The target is a polymerase nucleotidyl transferase domain-containing protein from a Candidatus Bathyarchaeota archaeon, possibly just one domain of it.

Target sequence: MPGGRWKMRRRCSGSWESRLRELLSGPNVEDLYEGLRGLLEELIARLSPVAVLVAGSLARGEFVRGMSDIDILILVREAPSDEERFSLASVGGVDVEMAIYGVDEVLMMAREGSFFILDALENGAVIYGRLPEGLRAFRRTGGTA

Starting minibinder: MERVVVFRVPRDIPDEELPEIVGPDTDLSPRLRRALAKFALFAARLYLDRYPDAEERWFGVRDLRTGEVYRVVLLIGEADEEEAREALRRYRR

Predicted starting complex, target first:
């Protein structure tokens, strides 16, 4: 460690990069880490999101290389304009599809039963930030099913 | 500076089908067409959950590889070819 004292418990729980690497630990996706990290670093810097979730088949453990896309939900404090709603990238030949929504929009969509939003909240991997209090009610409790 | 792409999205489109692009062939690569079609499907489903009677919506897509910005227009429901072409003309003015 460069010059500072090491605090192991913080490093084990802390970085969004560590959570991303853990999500991408399988042999079919591990090569995607550096590209996704760089992509997300730029988005986090630009958008200052409240939270970033990986959703869809990757989050559910059902990713199939060559067939699956990577779905990312980016929560921001204030709803984006419709012009700024979605972003597209490619990492390692995999399409990365990013949706940008305000927290209040997601709350409303979740309460009204939006299938995509509920799946992302229930099964998604929160890699950056934290879900706001009102959205945490929609997550599954681990081990109870 | 902004490119317009129009999709027809039937209300009952199956999860495994992609909506059809409207109008003459464009310079879009096959991969980009597929990605925009998937966003169109996602957006239509999200908008229909929110607005069950929606017939026409649009959203933006930023392609981070190129910096291009697209306006993707959704014709939700049973628009025929002529209605779809007229929507394209409206948004490309």
């Amino acid at each position: 460690m460069p010059g500072g004292r090491w605090k192991m418990r913080r490093r084990c729980s802390g970085s969004w990069e560590s959570r991303l690497r853990e999500l991408l630990s399988g042999p079919n996706v591990e090569d995607l880490y550096e590209g996704l990290r760089g992509l997300l670093e730029e988005l986090i810097a630009r958008l200052s999101p409240v939270a970033v979730l990986v959703a869809g088949s990757l989050a559910r453990g059902e990713f199939v290389r060559g067939m699956s896309d990577i779905d990312i939900l980016i929560l921001v404090r204030e709803a984006p304009s419709d012009e700024e709603r979605f972003s597209l990238a490619s990492v390692g030949g995999v399409d990365v599809e990013m949706a940008i929504y305000g927290v209040d929009e997601v709350l409303m969509m979740a309460r009204e039963g939006s299938f995509f939003i509920l799946d992302a909240l229930e099964n998604g991997a929160v890699i950056y930030g934290r879900l706001p209090e009102g959205l945490r009610a929609f997550r599954r409790t681990g081990g109870t099913a | 500076m902004e490119r317009v792409v129009v999709f027809r999205v039937p209300r009952d489109i199956p999860d495994e089908e992609l909506p059809e692009i409207v109008g003459p062939d464009t310079d879009l690569s096959p991969r980009l067409r597929r990605a925009l079609a998937k966003f169109a499907l996602f957006a239509a489903r999200l908008y229909l959950d929110r607005y069950p009677d929606a017939e026409e919506r649009w959203f933006g897509v930023r392609d981070l590889r190129t910096g291009e910005v697209y306006r993707v227009v959704l014709l939700i429901g049973e628009a025929d070819e002529e209605e779809a072409r007229e929507a394209l003309r409206r948004y490309r003015r």

All structures and binding effects described here were computed, so none should be taken as an experimental measurement.

The first design made the replacement F39Y in the binder's first helix, where Phe39 rested against target Phe86, Leu88 and Glu97. Predicted binding was unchanged, and the starting design remained the current lead. Tyrosine kept those contacts and added hydrogen bonds to the backbone of target Ser87 and Met98, while binder Asp15 came against target Phe115. The new bonds may only have repaid the cost of taking the hydroxyl out of water.

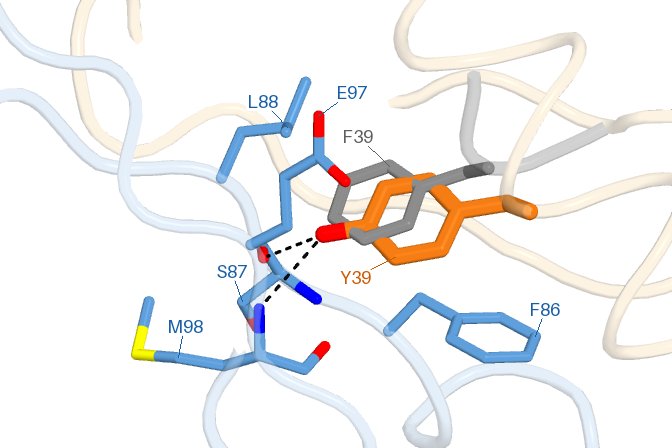
F39Y beside target Phe86, Ser87, Leu88, Glu97 and Met98, with the old side chain gray, the new one orange and target residues blue. Only one of the repeated predictions is pictured each time, with dashes for its possible hydrogen bonds; the description keeps to bonds found in a majority of the models.

Next door, binder Lys38 formed salt bridges with target Asp69 and Glu97. K38R was predicted to be tolerated, leaving the current lead in place. Arginine kept both partners and also reached target Asp71, but either positive side chain seemed enough for this acidic patch.

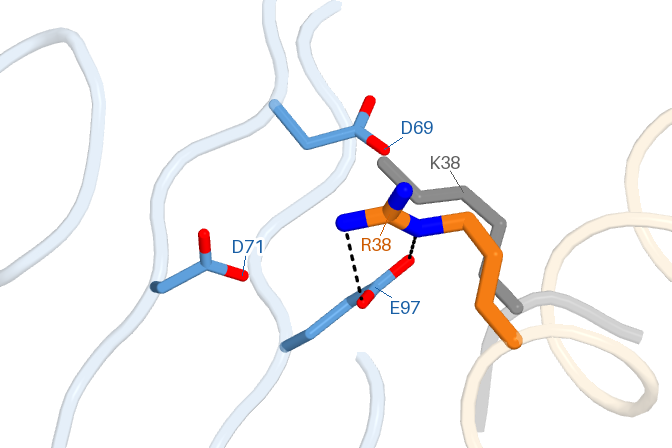
K38R with target Asp69, Asp71 and Glu97.

R62M altered the binder's second strand, where Arg62 made backbone hydrogen bonds with target Phe86 and Leu88 and sat near the like-charged target Arg46. Predicted binding stayed level, and the replacement was not kept. Methionine removed the charge pairing and preserved the backbone bonds, while binder Arg50 lost contact with target Met108. Any repulsion had probably been mild.

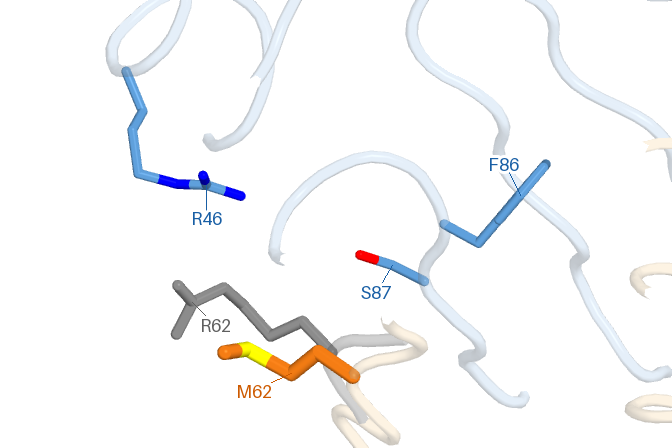
R62M near target Arg46, Phe86 and Ser87.

Arg34, in the binder's first helix, had no lasting contact with the target. The design carrying R34Q was unchanged in predicted binding and was set aside. Glutamine found no partner either, and binder Arg50 again left target Met108 at no evident cost.

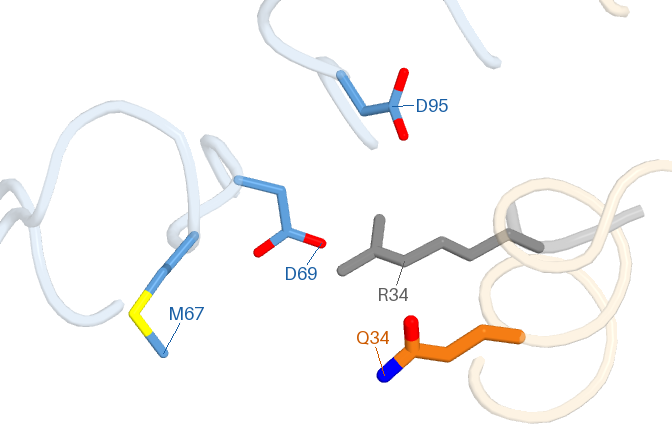
R34Q with target Met67, Asp69 and Asp95.

W58K replaced a tryptophan in the binder's second strand that lay against target Asp82 and Glu83. It was predicted to be tolerated, and the current lead stood. Lysine only grazed those acids and formed no salt bridge, suggesting that the large ring had contributed little.

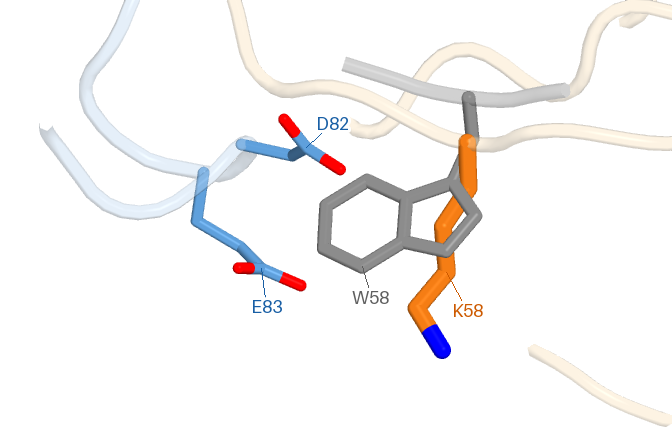
W58K next to target Asp82 and Glu83.

R34N returned to binder Arg34, which had no regular partner on the target. Predicted binding did not shift, so arginine stayed. Like glutamine, asparagine made no stable contact, consistent with a position outside the working interface.

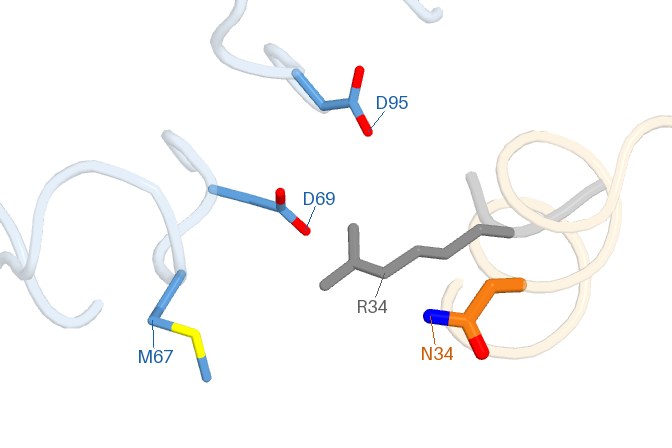
R34N with target Met67, Asp69 and Asp95.

Toward the end of the first helix, binder Asp49 just brushed target Glu112, Gly113 and Ser114. D49S was predicted to be advantageous, and this design became the current lead. Serine nestled against target Met108 and hydrogen-bonded to Glu112, and binder Asp15 gained contact with target Phe115. Removing a negative charge beside a glutamate probably relieved repulsion, and the smaller side chain may have let the helix settle closer.

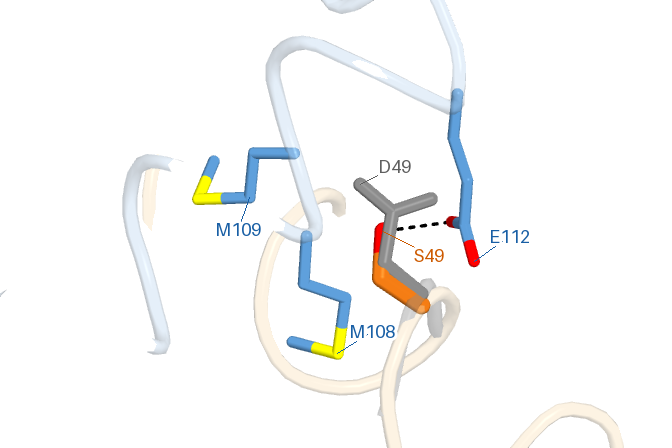
D49S with target Met108, Met109 and Glu112, the old binder overlaid on the new pose.

On that background, L46M changed a leucine in the same helix that touched target Arg85, Tyr101, Glu105 and Met109. Predicted binding was reduced, and leucine was retained. Methionine lost Glu105, and binder Ser49 lost its contacts with target Met108 and Glu112. The longer, more flexible side chain may have disturbed the seating of this end of the helix.

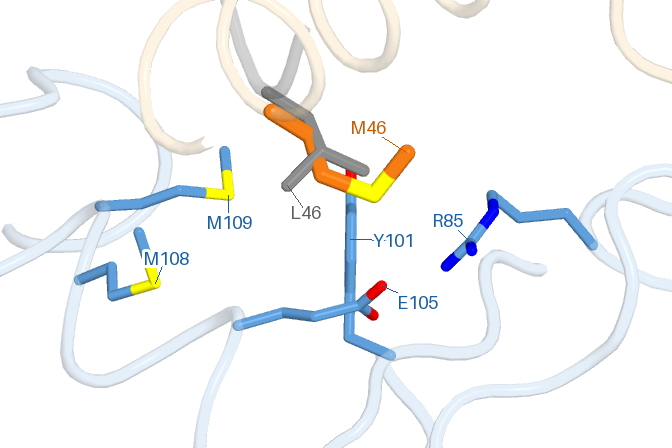
L46M among target Arg85, Tyr101, Glu105, Met108 and Met109.

F39Y was then tried alongside Ser49, with binder Phe39 still lying against target Phe86, Leu88 and Glu97. This time it was predicted to be damaging, and it was dropped. Tyrosine made the same backbone hydrogen bonds to target Ser87 and Met98 as before, so its contacts did not explain the difference. On neither background did the extra bonds bring a predicted gain.

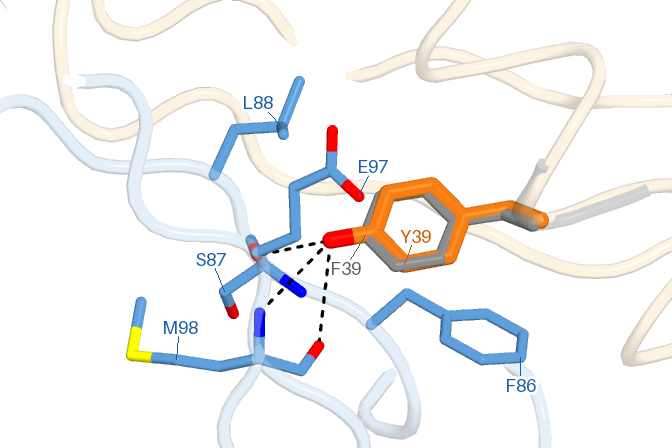
F39Y with target Phe86, Ser87, Leu88, Glu97 and Met98.

Tyr47 in the binder's first helix leaned on target Asp82 and hydrogen-bonded to it. With Y47S, predicted binding was unchanged, as was the current lead. Serine made no persistent contact, but binder Phe59 met target Arg85 and binder Arg65 met target Leu88. Either the tyrosine mattered little or these adjustments made up for it.

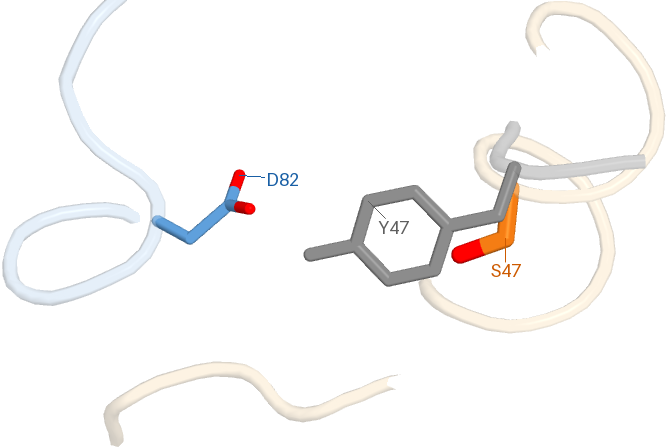
Y47S and target Asp82.

A43P put proline within the first helix, where binder Ala43 sat against target Phe86. The replacement reduced predicted binding and was discarded. Proline still touched Phe86, but binder Lys38 no longer lay snugly against target Glu97, and binder Leu46 lost target Arg85. Proline cannot donate the backbone hydrogen bond a helix needs, so distortion was a likely cause.

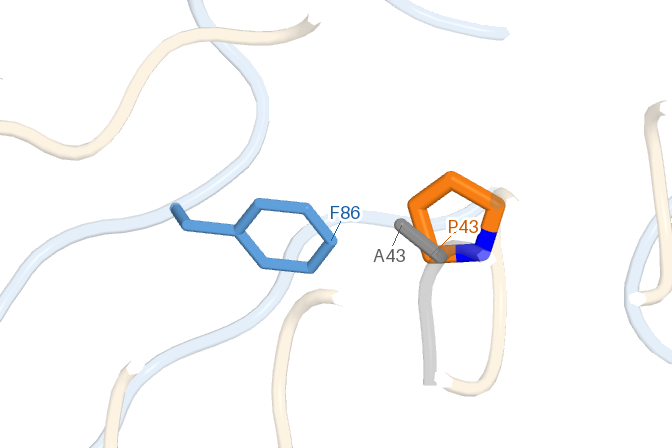
A43P against target Phe86.

Near the start of that helix, binder Arg31 formed a salt bridge with target Asp95. R31F was predicted to be damaging, so the current lead kept arginine. Phenylalanine lay against Asp95 but could not balance its charge, and trading an ion pair for a nonpolar ring probably accounted for the loss.

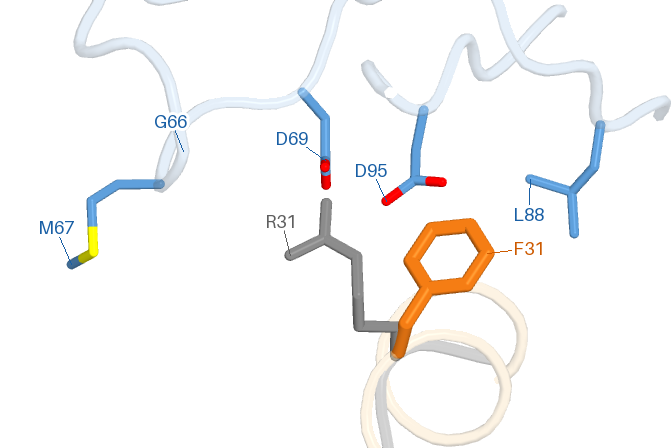
R31F with target Gly66, Met67, Asp69, Leu88 and Asp95.

L46A shortened binder Leu46, the neighbor of target Arg85, Tyr101, Glu105 and Met109. Predicted binding held steady, and leucine remained. Alanine touched only Tyr101 and Met109, but binder Phe42 now reached target Tyr101, and binder Ser49 rested against target Met109 and Glu112, though without its hydrogen bond. Since both alanine and methionine gave up that bond and the Glu105 contact, those losses alone could not explain methionine's result. The surroundings seemed to adapt more easily to a smaller side chain than to a longer one.

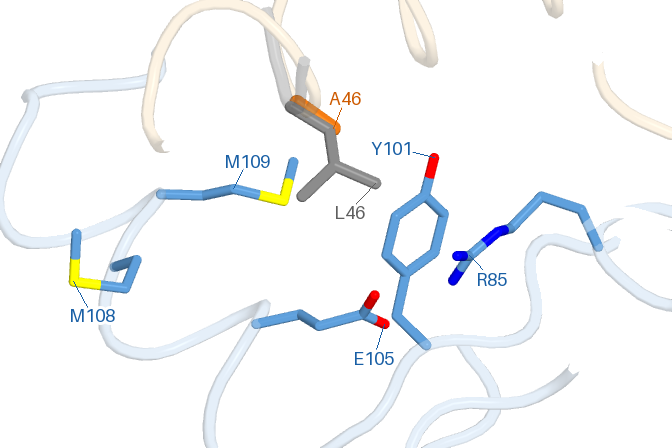
L46A among target Arg85, Tyr101, Glu105, Met108 and Met109.

In the middle of the first helix, binder Phe42 contacted target Phe86 and Phe116. F42Q improved predicted binding, and the design carrying it with D49S became the current lead. Glutamine still touched both rings and added a hydrogen bond to target Tyr101. The gain came even though binder Ser49 lost its hydrogen bond to target Glu112 and binder Arg57 lost its salt bridge to target Asp82. Glutamine probably suited the site because its methylene groups could cover the rings while its amide satisfied the tyrosine.

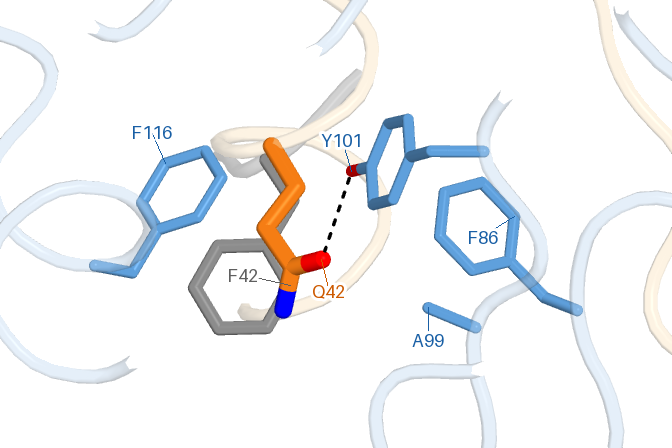
F42Q with target Phe86, Ala99, Tyr101 and Phe116.

K38R was revisited on this background, where binder Lys38 paired with target Asp69, Asp71 and Glu97. It was again predicted to be tolerated and was not adopted. Arginine held Asp71 and Glu97 but missed Asp69, which suggested that the exact pairing within the patch was not critical.

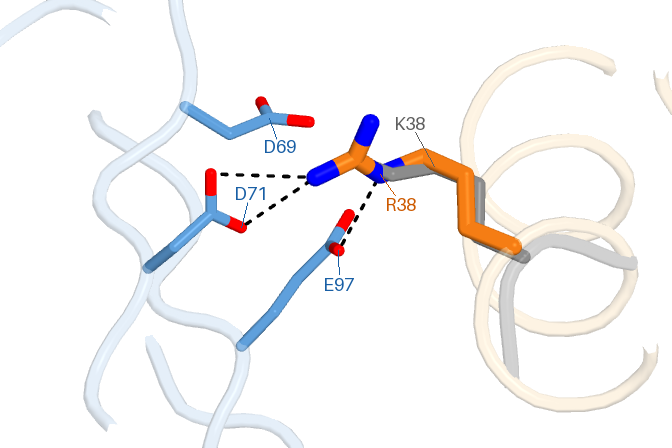
K38R beside target Asp69, Asp71 and Glu97.

D53E lengthened an acidic residue in the loop after the binder's first helix, where Asp53 had no regular target contact. Predicted binding was unaffected, and the current lead stayed. Glutamate kept the same charge and likewise did not engage the target.

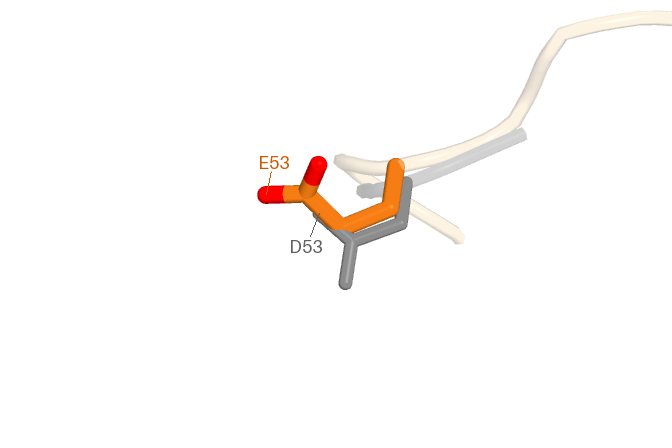
D53E, with no target residue near enough to be drawn.

Binder Arg50, at the end of the first helix, touched target Met108 and formed a salt bridge with Glu105, but also lay close to the positive Arg85. R50Q left predicted binding unchanged and was not carried forward. Glutamine kept only the Met108 contact, so the lost attraction and the lost repulsion may have cancelled.

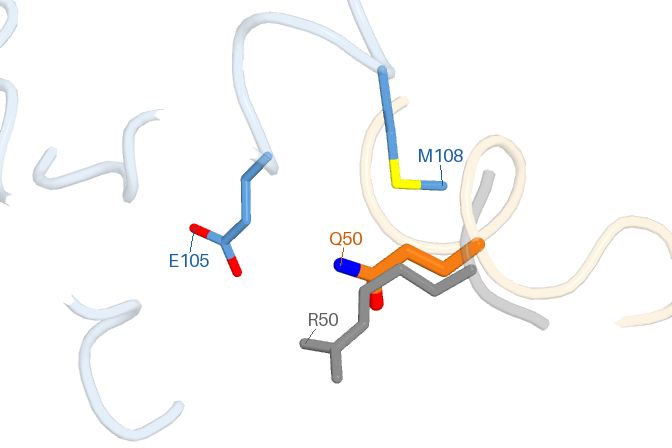
R50Q with target Glu105 and Met108.

R62Y placed a ring in the second strand, where binder Arg62 was backbone-bonded to target Phe86 and Leu88. The replacement was predicted to be tolerated, without displacing the current lead. The backbone bonds persisted, binder Arg57 regained its salt bridge to target Asp82, and the side-chain contact of binder Leu64 with target Leu88 was lost. As with methionine, the position appeared to work mainly through its backbone.

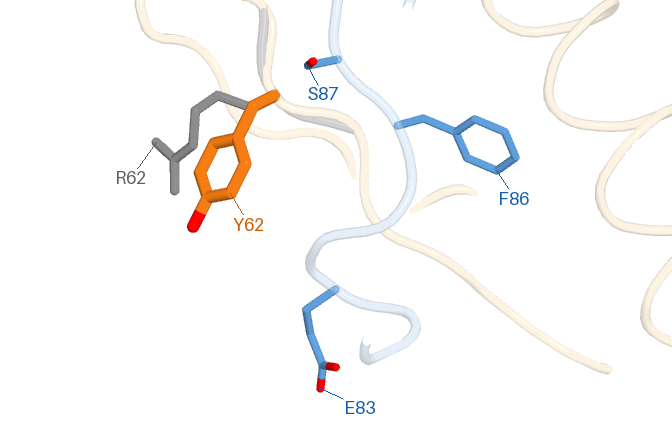
R62Y near target Glu83, Phe86 and Ser87.

Asp15, in a binder loop, touched target Phe115 and hydrogen-bonded to its backbone. D15N made no difference to predicted binding, and aspartate was kept. Asparagine stayed against Phe115 without the hydrogen bond, while the salt bridge from binder Arg57 to target Asp82 returned. The bond to Phe115 was probably minor, or was offset by that bridge.

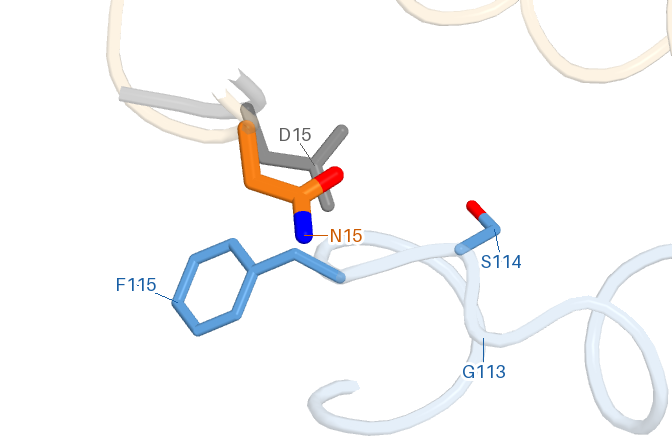
D15N with target Gly113, Ser114 and Phe115.

The best design overall carried D49S and F42Q. Its predicted binding was greatly improved over the starting design, and its interface was modelled with confidence.

Final sequence: MERVVVFRVPRDIPDEELPEIVGPDTDLSPRLRRALAKFALQAARLYLSRYPDAEERWFGVRDLRTGEVYRVVLLIGEADEEEAREALRRYRR

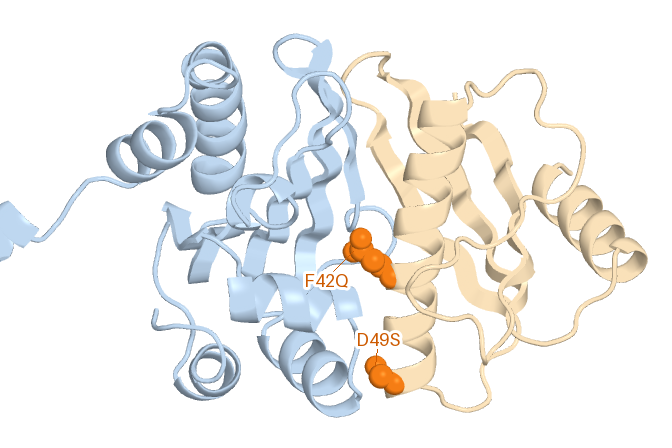
The final complex, with the target pale blue, the binder pale orange and the side chains that differ from the start as orange spheres.

The predictions favor a binder that lays a helix across target Phe86 and Leu88 and pairs a strand with the target's backbone from Asp82 to Leu88. Binder Ala35, Phe39 and Ala43 supply the helix's nonpolar face, with phenylalanine a safer choice than tyrosine at 39. The strand pairs through the backbone of binder Gly60, Arg62 and Leu64, and position 62 accepts quite different side chains.

Around that core, the models favor arginine at binder position 31 for target Asp95, and lysine or arginine at 38 for target Asp69, Asp71 and Glu97. At 42 they prefer glutamine, which can touch the target's aromatic rings and hydrogen-bond to Tyr101. At 49 they prefer small, neutral serine to an acid near target Glu112, and at 46 either leucine or alanine serves. Binder positions 15, 34, 47, 50, 53 and 58 were insensitive to the replacements tried.

The choices predicted to be damaging, and so best avoided, are proline within the helix at 43, phenylalanine in place of the charge at 31, methionine at 46 and, once Ser49 is present, tyrosine at 39. An added hydrogen bond or salt bridge does not by itself ensure better predicted binding.